Designing an antibody Fv against an acyl carrier protein

Our target is an acyl carrier protein from unclassified Elusimicrobiota: MTREEIVEEVNKILAEQFELDPAGLKEPGTKLQEELGLDSLDAVDIVVTMEKKFGCRIQEAEAREIRTLNQLYDCINKLKNP

Our starting binder is an Fv, with a heavy chain (HC) and a light chain (LC): VH: DVKLVESGGGLVKPGGSLKLSCAASGFTFSKYAFSWVRQTPEKRLEWVAIITRGQGTQYYSDSVKGRFTISRDNAKNTLYLQMSSLKSEDTAMYYCTRVGSTVGSQPYLDYWGQGTSVTVSS VL: DIQMTQSPASLSASVGETVTITCRASGNINNDLAWYQQKQGKSPQLLVYNADNLFDGVPSRFSGSGSGTQYSLKINSLQPEDFGSYYCQHQDLTRITFGGGTKLEIK

Folding the sequences together gives this model.
Amino acid sequence: MTREEIVEEVNKILAEQFELDPAGLKEPGTKLQEELGLDSLDAVDIVVTMEKKFGCRIQEAEAREIRTLNQLYDCINKLKNP
Amino acid sequence: DVKLVESGGGLVKPGGSLKLSCAASGFTFSKYAFSWVRQTPEKRLEWVAIITRGQGTQYYSDSVKGRFTISRDNAKNTLYLQMSSLKSEDTAMYYCTRVGSTVGSQPYLDYWGQGTSVTVSS
Amino acid sequence: DIQMTQSPASLSASVGETVTITCRASGNINNDLAWYQQKQGKSPQLLVYNADNLFDGVPSRFSGSGSGTQYSLKINSLQPEDFGSYYCQHQDLTRITFGGGTKLEIK
């Protein structure tokens, strides 16, 4: 998958799962907790959903480092395009 | 005002089943995660299960995994706990709890219901 | 998994005294600790979250402190309504752990 395809799919999932405005997902530097209001439980849901959608496994240590949209895309991109 | 009211507790024999309900009011139900916590006769608090916000993903303590199912009905503002294969160690007061959070921290249980009593006895 | 060890298990005190209840975690919990009060015959109620933040409506005679693995709840100038049981709690994502509780009794 291209990174652009990953971004599009991830943003679709986030908007649908958490009822977020897609306009708020435009900036890759957007912070998941501080700007989107997604707490640590939402972060767990995000990881589980992404693992299922992309057929990958995100180690807990890697997941704990994810704070922004761009870091989430990077994590999935690394696992999908090693 | 935030209000959580549990119901459905009672006396059941080992191996039996019971479904608990928690009716919520005073806030937007679908925007919160919820947990069941039980208090044993020895007064220990034990986490049972958590369901995340929205349609929710379910997570369970090891002691109940495979036997209990947490669920939510957002249209009815109601949380459920379906208990099966009940054991004597499941005897407890069962509390419905709302999961609160602040930016940059882990969640906590900000509101608790009054509880509903479950007794598993021969 | 993180274990929470709460002490003392039981404490007797008089009205007007100051008491401290402690909670020790088996590993660093980064201030992700809450305190709950359970009065006789009632459900638990949140007192303190994030180690040192008082929940709304909680009297200022309650305070939480600590860091790393060591946390405390302090109750200044005990009032009759403060007697009951106190529990610490840690949550890491979906994992929720309680301390064993401290029963605070009138002397």

Numbering runs sequentially along each chain, without an antibody scheme. The site centres on a target helix, where hydrophobic L41 and V44 sit among polar S40 and acidic D42 and D45, with D39 in the loop just before. From CDR-H2, HC I50 and T52 rest against target L41, HC R53 forms a salt bridge with target D42, and HC T52, T57 and Y59 hydrogen-bond to target D45. CDR-H3 reaches target D39 and S40, while CDR-L3 lies against target S40, L41 and V44.

All the structures and binding effects here are model predictions, so experiments might tell a different story. Each variant makes one or more swaps in the best design so far, which we call the template.

1. We evaluate HC R53L + HC T57V + HC P107E. This binder is predicted to bind far more weakly than the template. It cannot be placed reliably on the target, so we reason from the old contacts. The CDR-H2 swaps remove the groups that bond to target D42 and D45, and the CDR-H3 swap brings a negative charge toward an acidic site. Any of these could contribute.

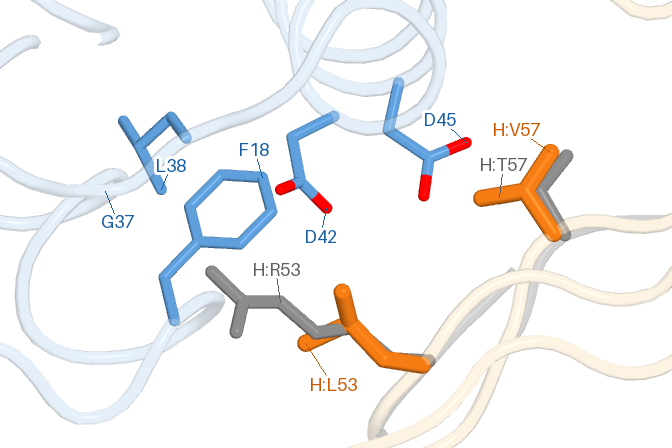
HC R53L + HC T57V, laid onto the template's pose near target F18, D42 and D45, with old side chains gray, new ones orange and target residues blue. Here and below, any dashes link polar atoms that lie close in one sampled model; the text follows the consensus of the predictions, so the two can differ.

2. The HC Q106E variant is about the same as the template in predicted binding. Glutamine at this CDR-H3 position hydrogen-bonds to target S40, and so does glutamate. The two have similar reach and both can accept a hydrogen bond, which probably explains the tie. We keep glutamine.

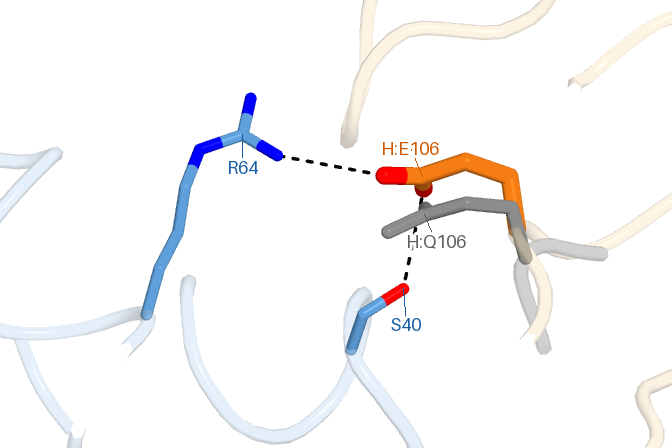
HC Q106E beside target S40 and R64.

3. Predicted binding with HC A33L + HC P107Y + LC L93W worsens sharply. In the template, HC A33 in CDR-H1 and HC P107 only graze the area around target L41, while LC L93 leans on target S40 and V44. Every swap adds bulk, so crowding is plausible, but there is no dependable pose to confirm it.

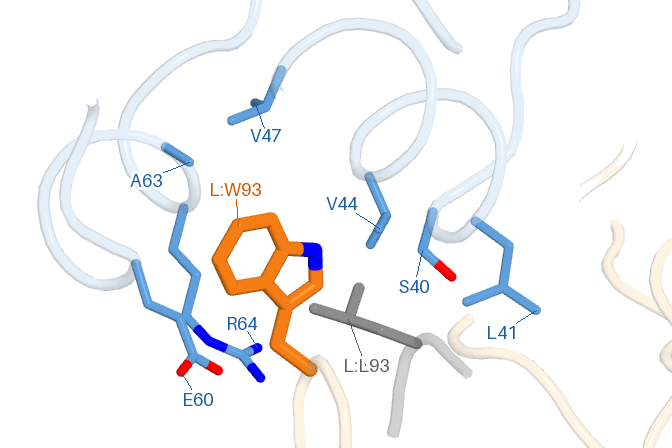
LC L93W with target residues including S40, V44, E60 and R64.

4. For HC R53S + HC V103G + LC R95D, computed binding deteriorates greatly. No trustworthy arrangement emerges. Serine cannot keep the salt bridge to target D42, and glycine removes the side chain that lay against target E34. LC R95 has no lasting target contact, though reversing its charge may make this acidic surface harder to approach.

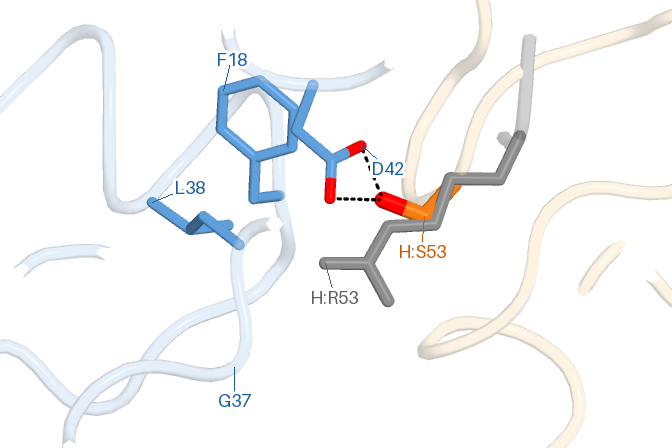
HC R53S with target F18, G37, L38 and D42.

5. We evaluate HC R53N + HC Y59R + HC P107N. This binder is expected to bind about as strongly as the template. The pose shifts: HC N53 loses the salt bridge, and HC R59 only brushes target V44 and V48. In return, HC N107 hydrogen-bonds to target D39 and the L41 backbone, and the backbones of HC G54 and Q55 bond to target D45. Gains seem to offset losses, so the salt bridge appears replaceable. The template stays.

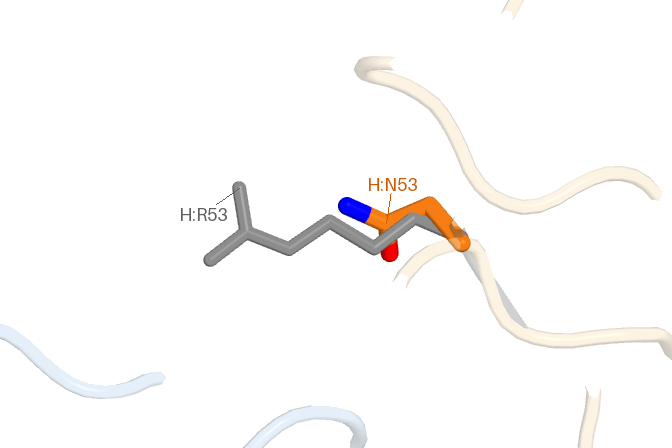
HC R53N, with the old binder laid onto the new pose and no target residue near enough to draw.

6. The HC S101I + HC Q106S + HC P107I variant is modelled as a weaker binder than the template. CDR-H3 gives up its hydrogen bonds to target D39 and S40, as HC I101 has no hydroxyl and HC S106 has less reach. HC I107 does settle against target L41, but the added packing apparently cannot repay the polar losses.

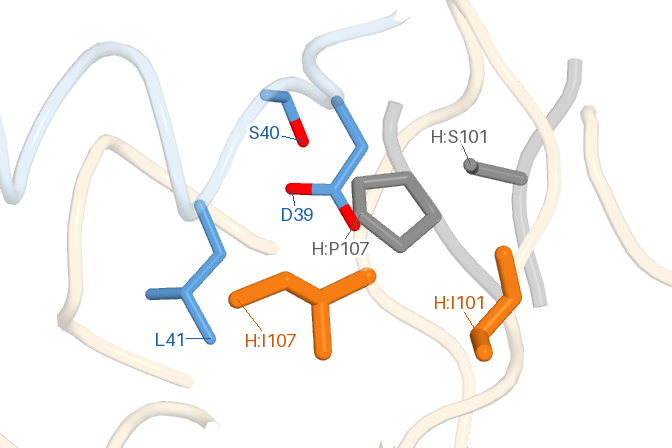
HC P107I + HC S101I around target D39, S40 and L41.

7. Predicted binding with HC R53K + HC G54V + HC T57V improves. In a shifted pose, HC K53 keeps the salt bridge to target D42 but gives up arginine's packing against F18 and L38. Where glycine had no stable contact, HC V54 now covers target F18 and bonds through its backbone to D45. HC V57 trades a hydrogen bond for hydrophobic contact with target V44 and V48, and HC Q55 engages target D45, V48 and T49. CDR-H2 seems to fit the helix better, though no single swap can take the credit. This becomes our template.

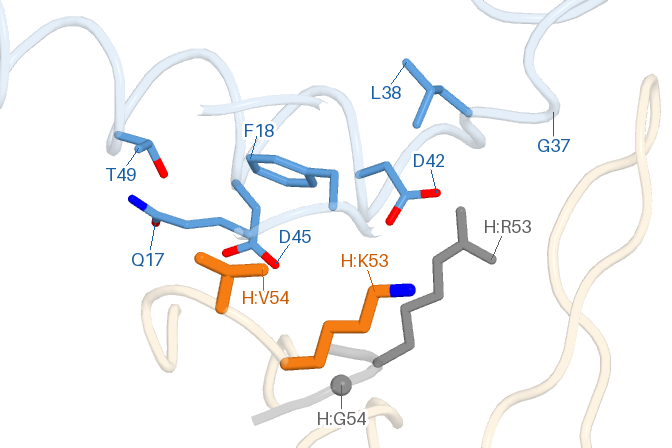
HC R53K + HC G54V with target residues including Q17, F18, D42 and D45.

8. For HC V54D + HC G104Q + HC Q106I, modelled binding deteriorates severely. With no reliable pose, we can only infer why. Aspartate puts a negative charge where valine met target F18 and D45, inviting repulsion from the latter. Isoleucine has no side-chain group to bond with target S40, and glutamine adds bulk near target Q33 and E34.

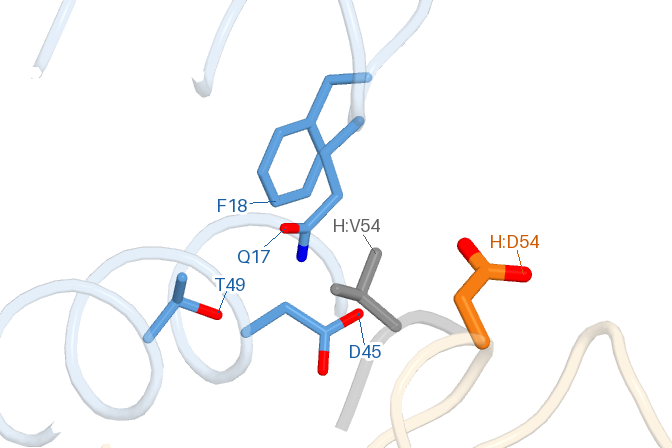
HC V54D with target Q17, F18, D45 and T49.

9. We evaluate HC Q55L. This binder is predicted to bind more weakly than the template. Leucine keeps the backbone bond to target D45 and the packing against V48 and T49, but loses glutamine's hydrogen bonds to target T49 and K52. Elsewhere, HC K53 loses its backbone bond to target D45, and HC P107 its contact with target D39. The amide seems to supply something that packing alone cannot.

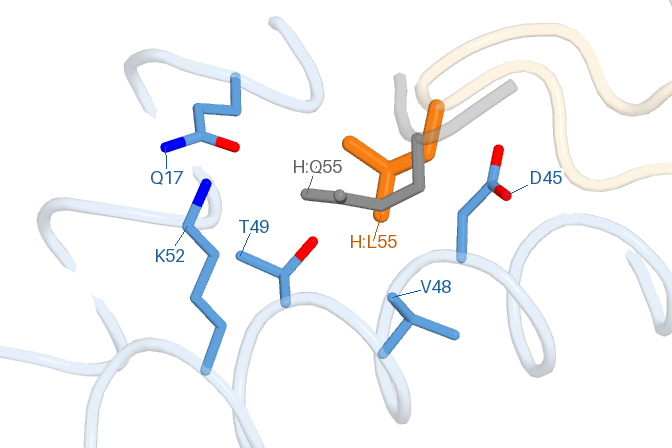
HC Q55L beside target D45, V48, T49 and K52.

10. The HC I50Y variant is a far weaker binder than the template in the prediction. Isoleucine sits against target L41, whereas the larger tyrosine hardly meets it. The pose moves, and despite some new contacts, HC T52 and Q55 lose their bonds to target D45. The ring probably does not fit and displaces CDR-H2.

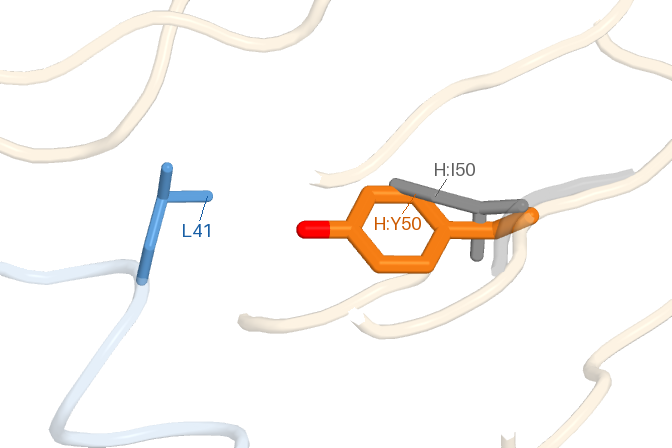
HC I50Y near target L41, with the old binder laid onto the new pose.

11. Computed binding with HC G104L worsens. Glycine only skims target Q33 and E34, while leucine makes fuller contact with E34, so the contacts do not explain the decline. Perhaps CDR-H3 needs glycine's backbone freedom here.

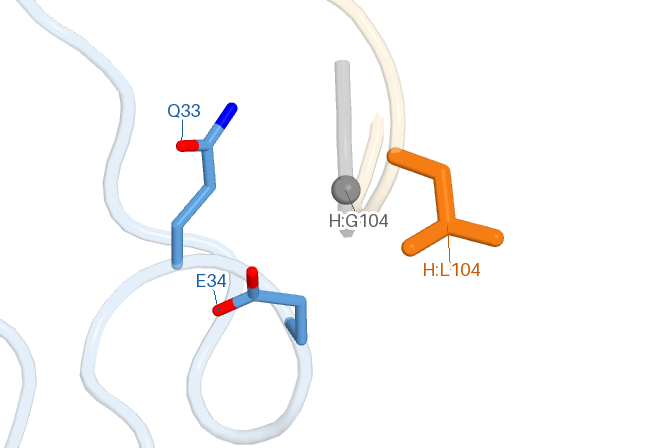
HC G104L beside target Q33 and E34.

12. For HC I50D + HC S101D + LC L93M, binding is expected to deteriorate. HC D50 scarcely reaches target L41, a poor partner for a charge anyway. HC D101 loses serine's hydrogen bond to target D39, plausibly because the two acids repel. LC M93 keeps the backbone bond to target S40 but loses the packing there. We cannot separate these costs.

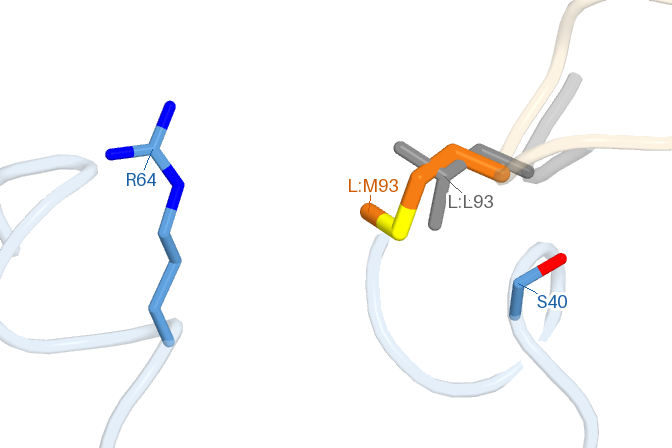
LC L93M with target S40 and R64.

13. We evaluate LC L93S. This binder is predicted to bind more strongly than the template. Serine preserves both the packing and the backbone bond that leucine made with target S40, and adds a hydrogen bond to that residue's backbone. A small hydroxyl group appears to suit this polar end of the helix, even though HC P107 loses contact with target L41. We carry this swap into the template.

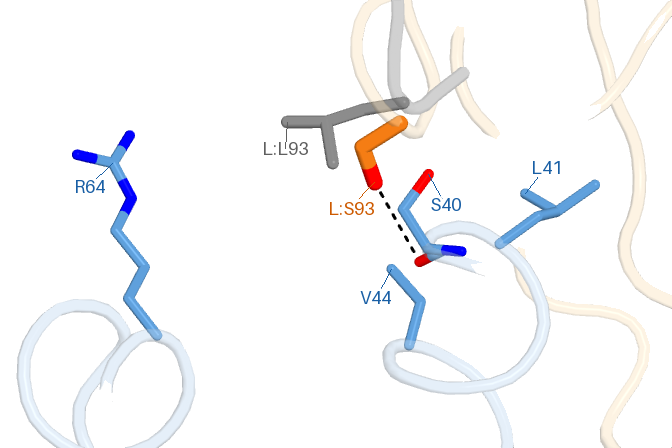
LC L93S with target S40, L41, V44 and R64.

14. The HC V99L + HC G104K + HC P107T variant is computed to be a weaker binder than the template. HC L99 still only grazes target L41, and HC T107 meets target D39 as proline did. HC K104 finds no lasting partner, despite the acids nearby. The cost may be indirect, through a reshaped CDR-H3: HC V103 leaves target G37, and LC S93 loses its bond to the target S40 backbone.

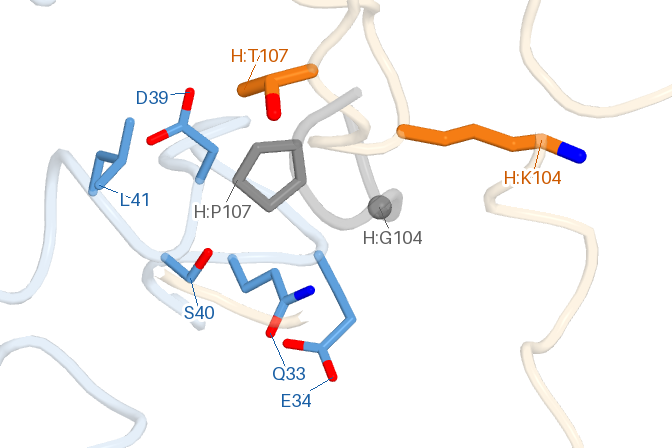
HC P107T + HC G104K near target Q33, E34, D39, S40 and L41.

15. Modelled binding with HC K31N + HC I50A + LC S93F worsens. In CDR-H1, asparagine loses lysine's salt bridge to target E19, while in CDR-H2 alanine falls short of target L41. LC F93 spreads across target S40, V44, E60 and R64, but lacks serine's bond to the S40 backbone. Broader packing apparently fails to offset these combined losses.

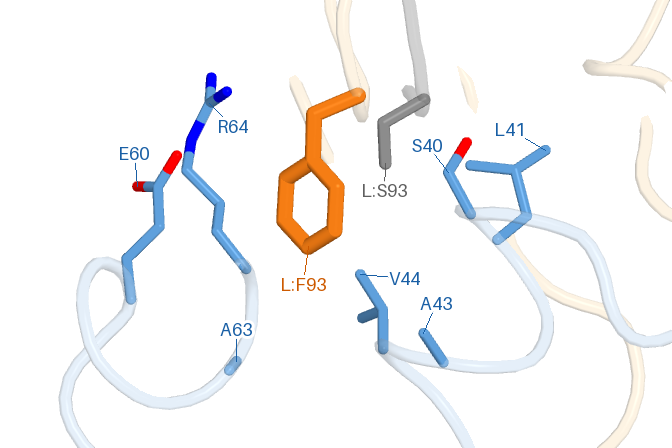
LC S93F with target residues including S40, V44, E60 and R64.

16. For HC Q106E, now on the current template, predicted binding persists essentially unchanged. Glutamate keeps glutamine's hydrogen bonds to target S40 and its backbone, and adds one to target Q33. The cost of placing a charge near target D39 may cancel that gain. Again we keep glutamine.

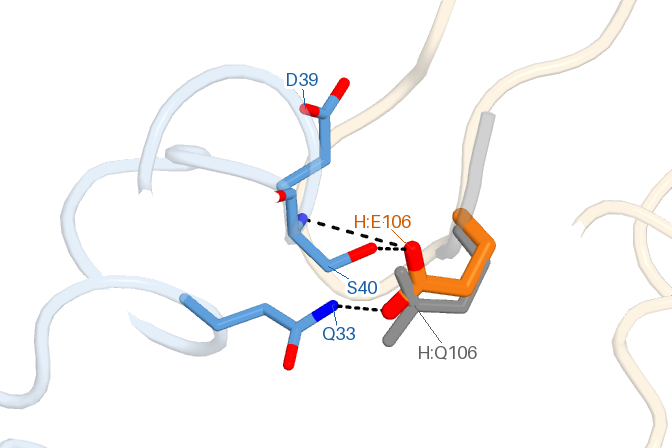
HC Q106E beside target Q33, D39 and S40.

The best design is therefore variant 13, which carries HC R53K + HC G54V + HC T57V + LC L93S. It has a confidently modelled interface and is predicted to bind far better than the start.

Here is its sequence: VH: DVKLVESGGGLVKPGGSLKLSCAASGFTFSKYAFSWVRQTPEKRLEWVAIITKVQGVQYYSDSVKGRFTISRDNAKNTLYLQMSSLKSEDTAMYYCTRVGSTVGSQPYLDYWGQGTSVTVSS VL: DIQMTQSPASLSASVGETVTITCRASGNINNDLAWYQQKQGKSPQLLVYNADNLFDGVPSRFSGSGSGTQYSLKINSLQPEDFGSYYCQHQDSTRITFGGGTKLEIK

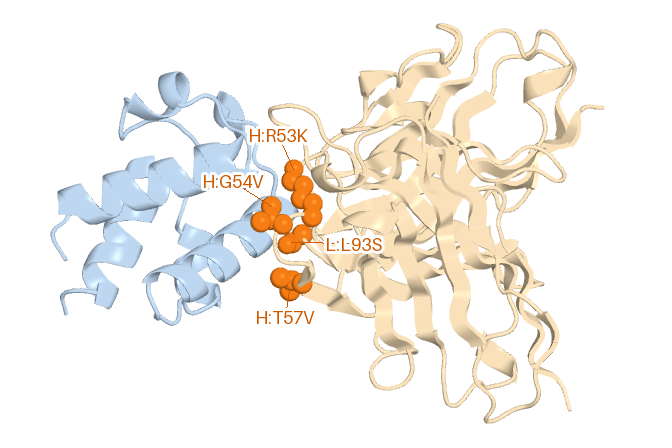
The whole final complex, with the target pale blue, the binder pale orange and the side chains that differ from the start as orange spheres.

So what does this target want? The predictions favor a CDR-H2 that covers hydrophobic patches while satisfying the acids between them. That means isoleucine at HC 50 against target L41, and valines at HC 54 and 57 against target F18, V44 and V48, though those valines are only seen to help together with HC K53. That lysine pairs with target D42, HC T52 and the loop's backbone bond to target D45, and the HC Q55 amide reaches target T49 and K52.

Around this core, the predictions favor well-placed polar groups: HC K31 for target E19, HC S101 for target D39, and, for target S40, serine at LC 93 with either glutamine or glutamate at HC 106. Single swaps argue against tyrosine at HC 50 and leucine at HC 55 or 104. Combined swaps argue more tentatively against shrinking HC 50, enlarging LC 93, or placing acids at HC 54 and 101, directly opposite target D45 and D39.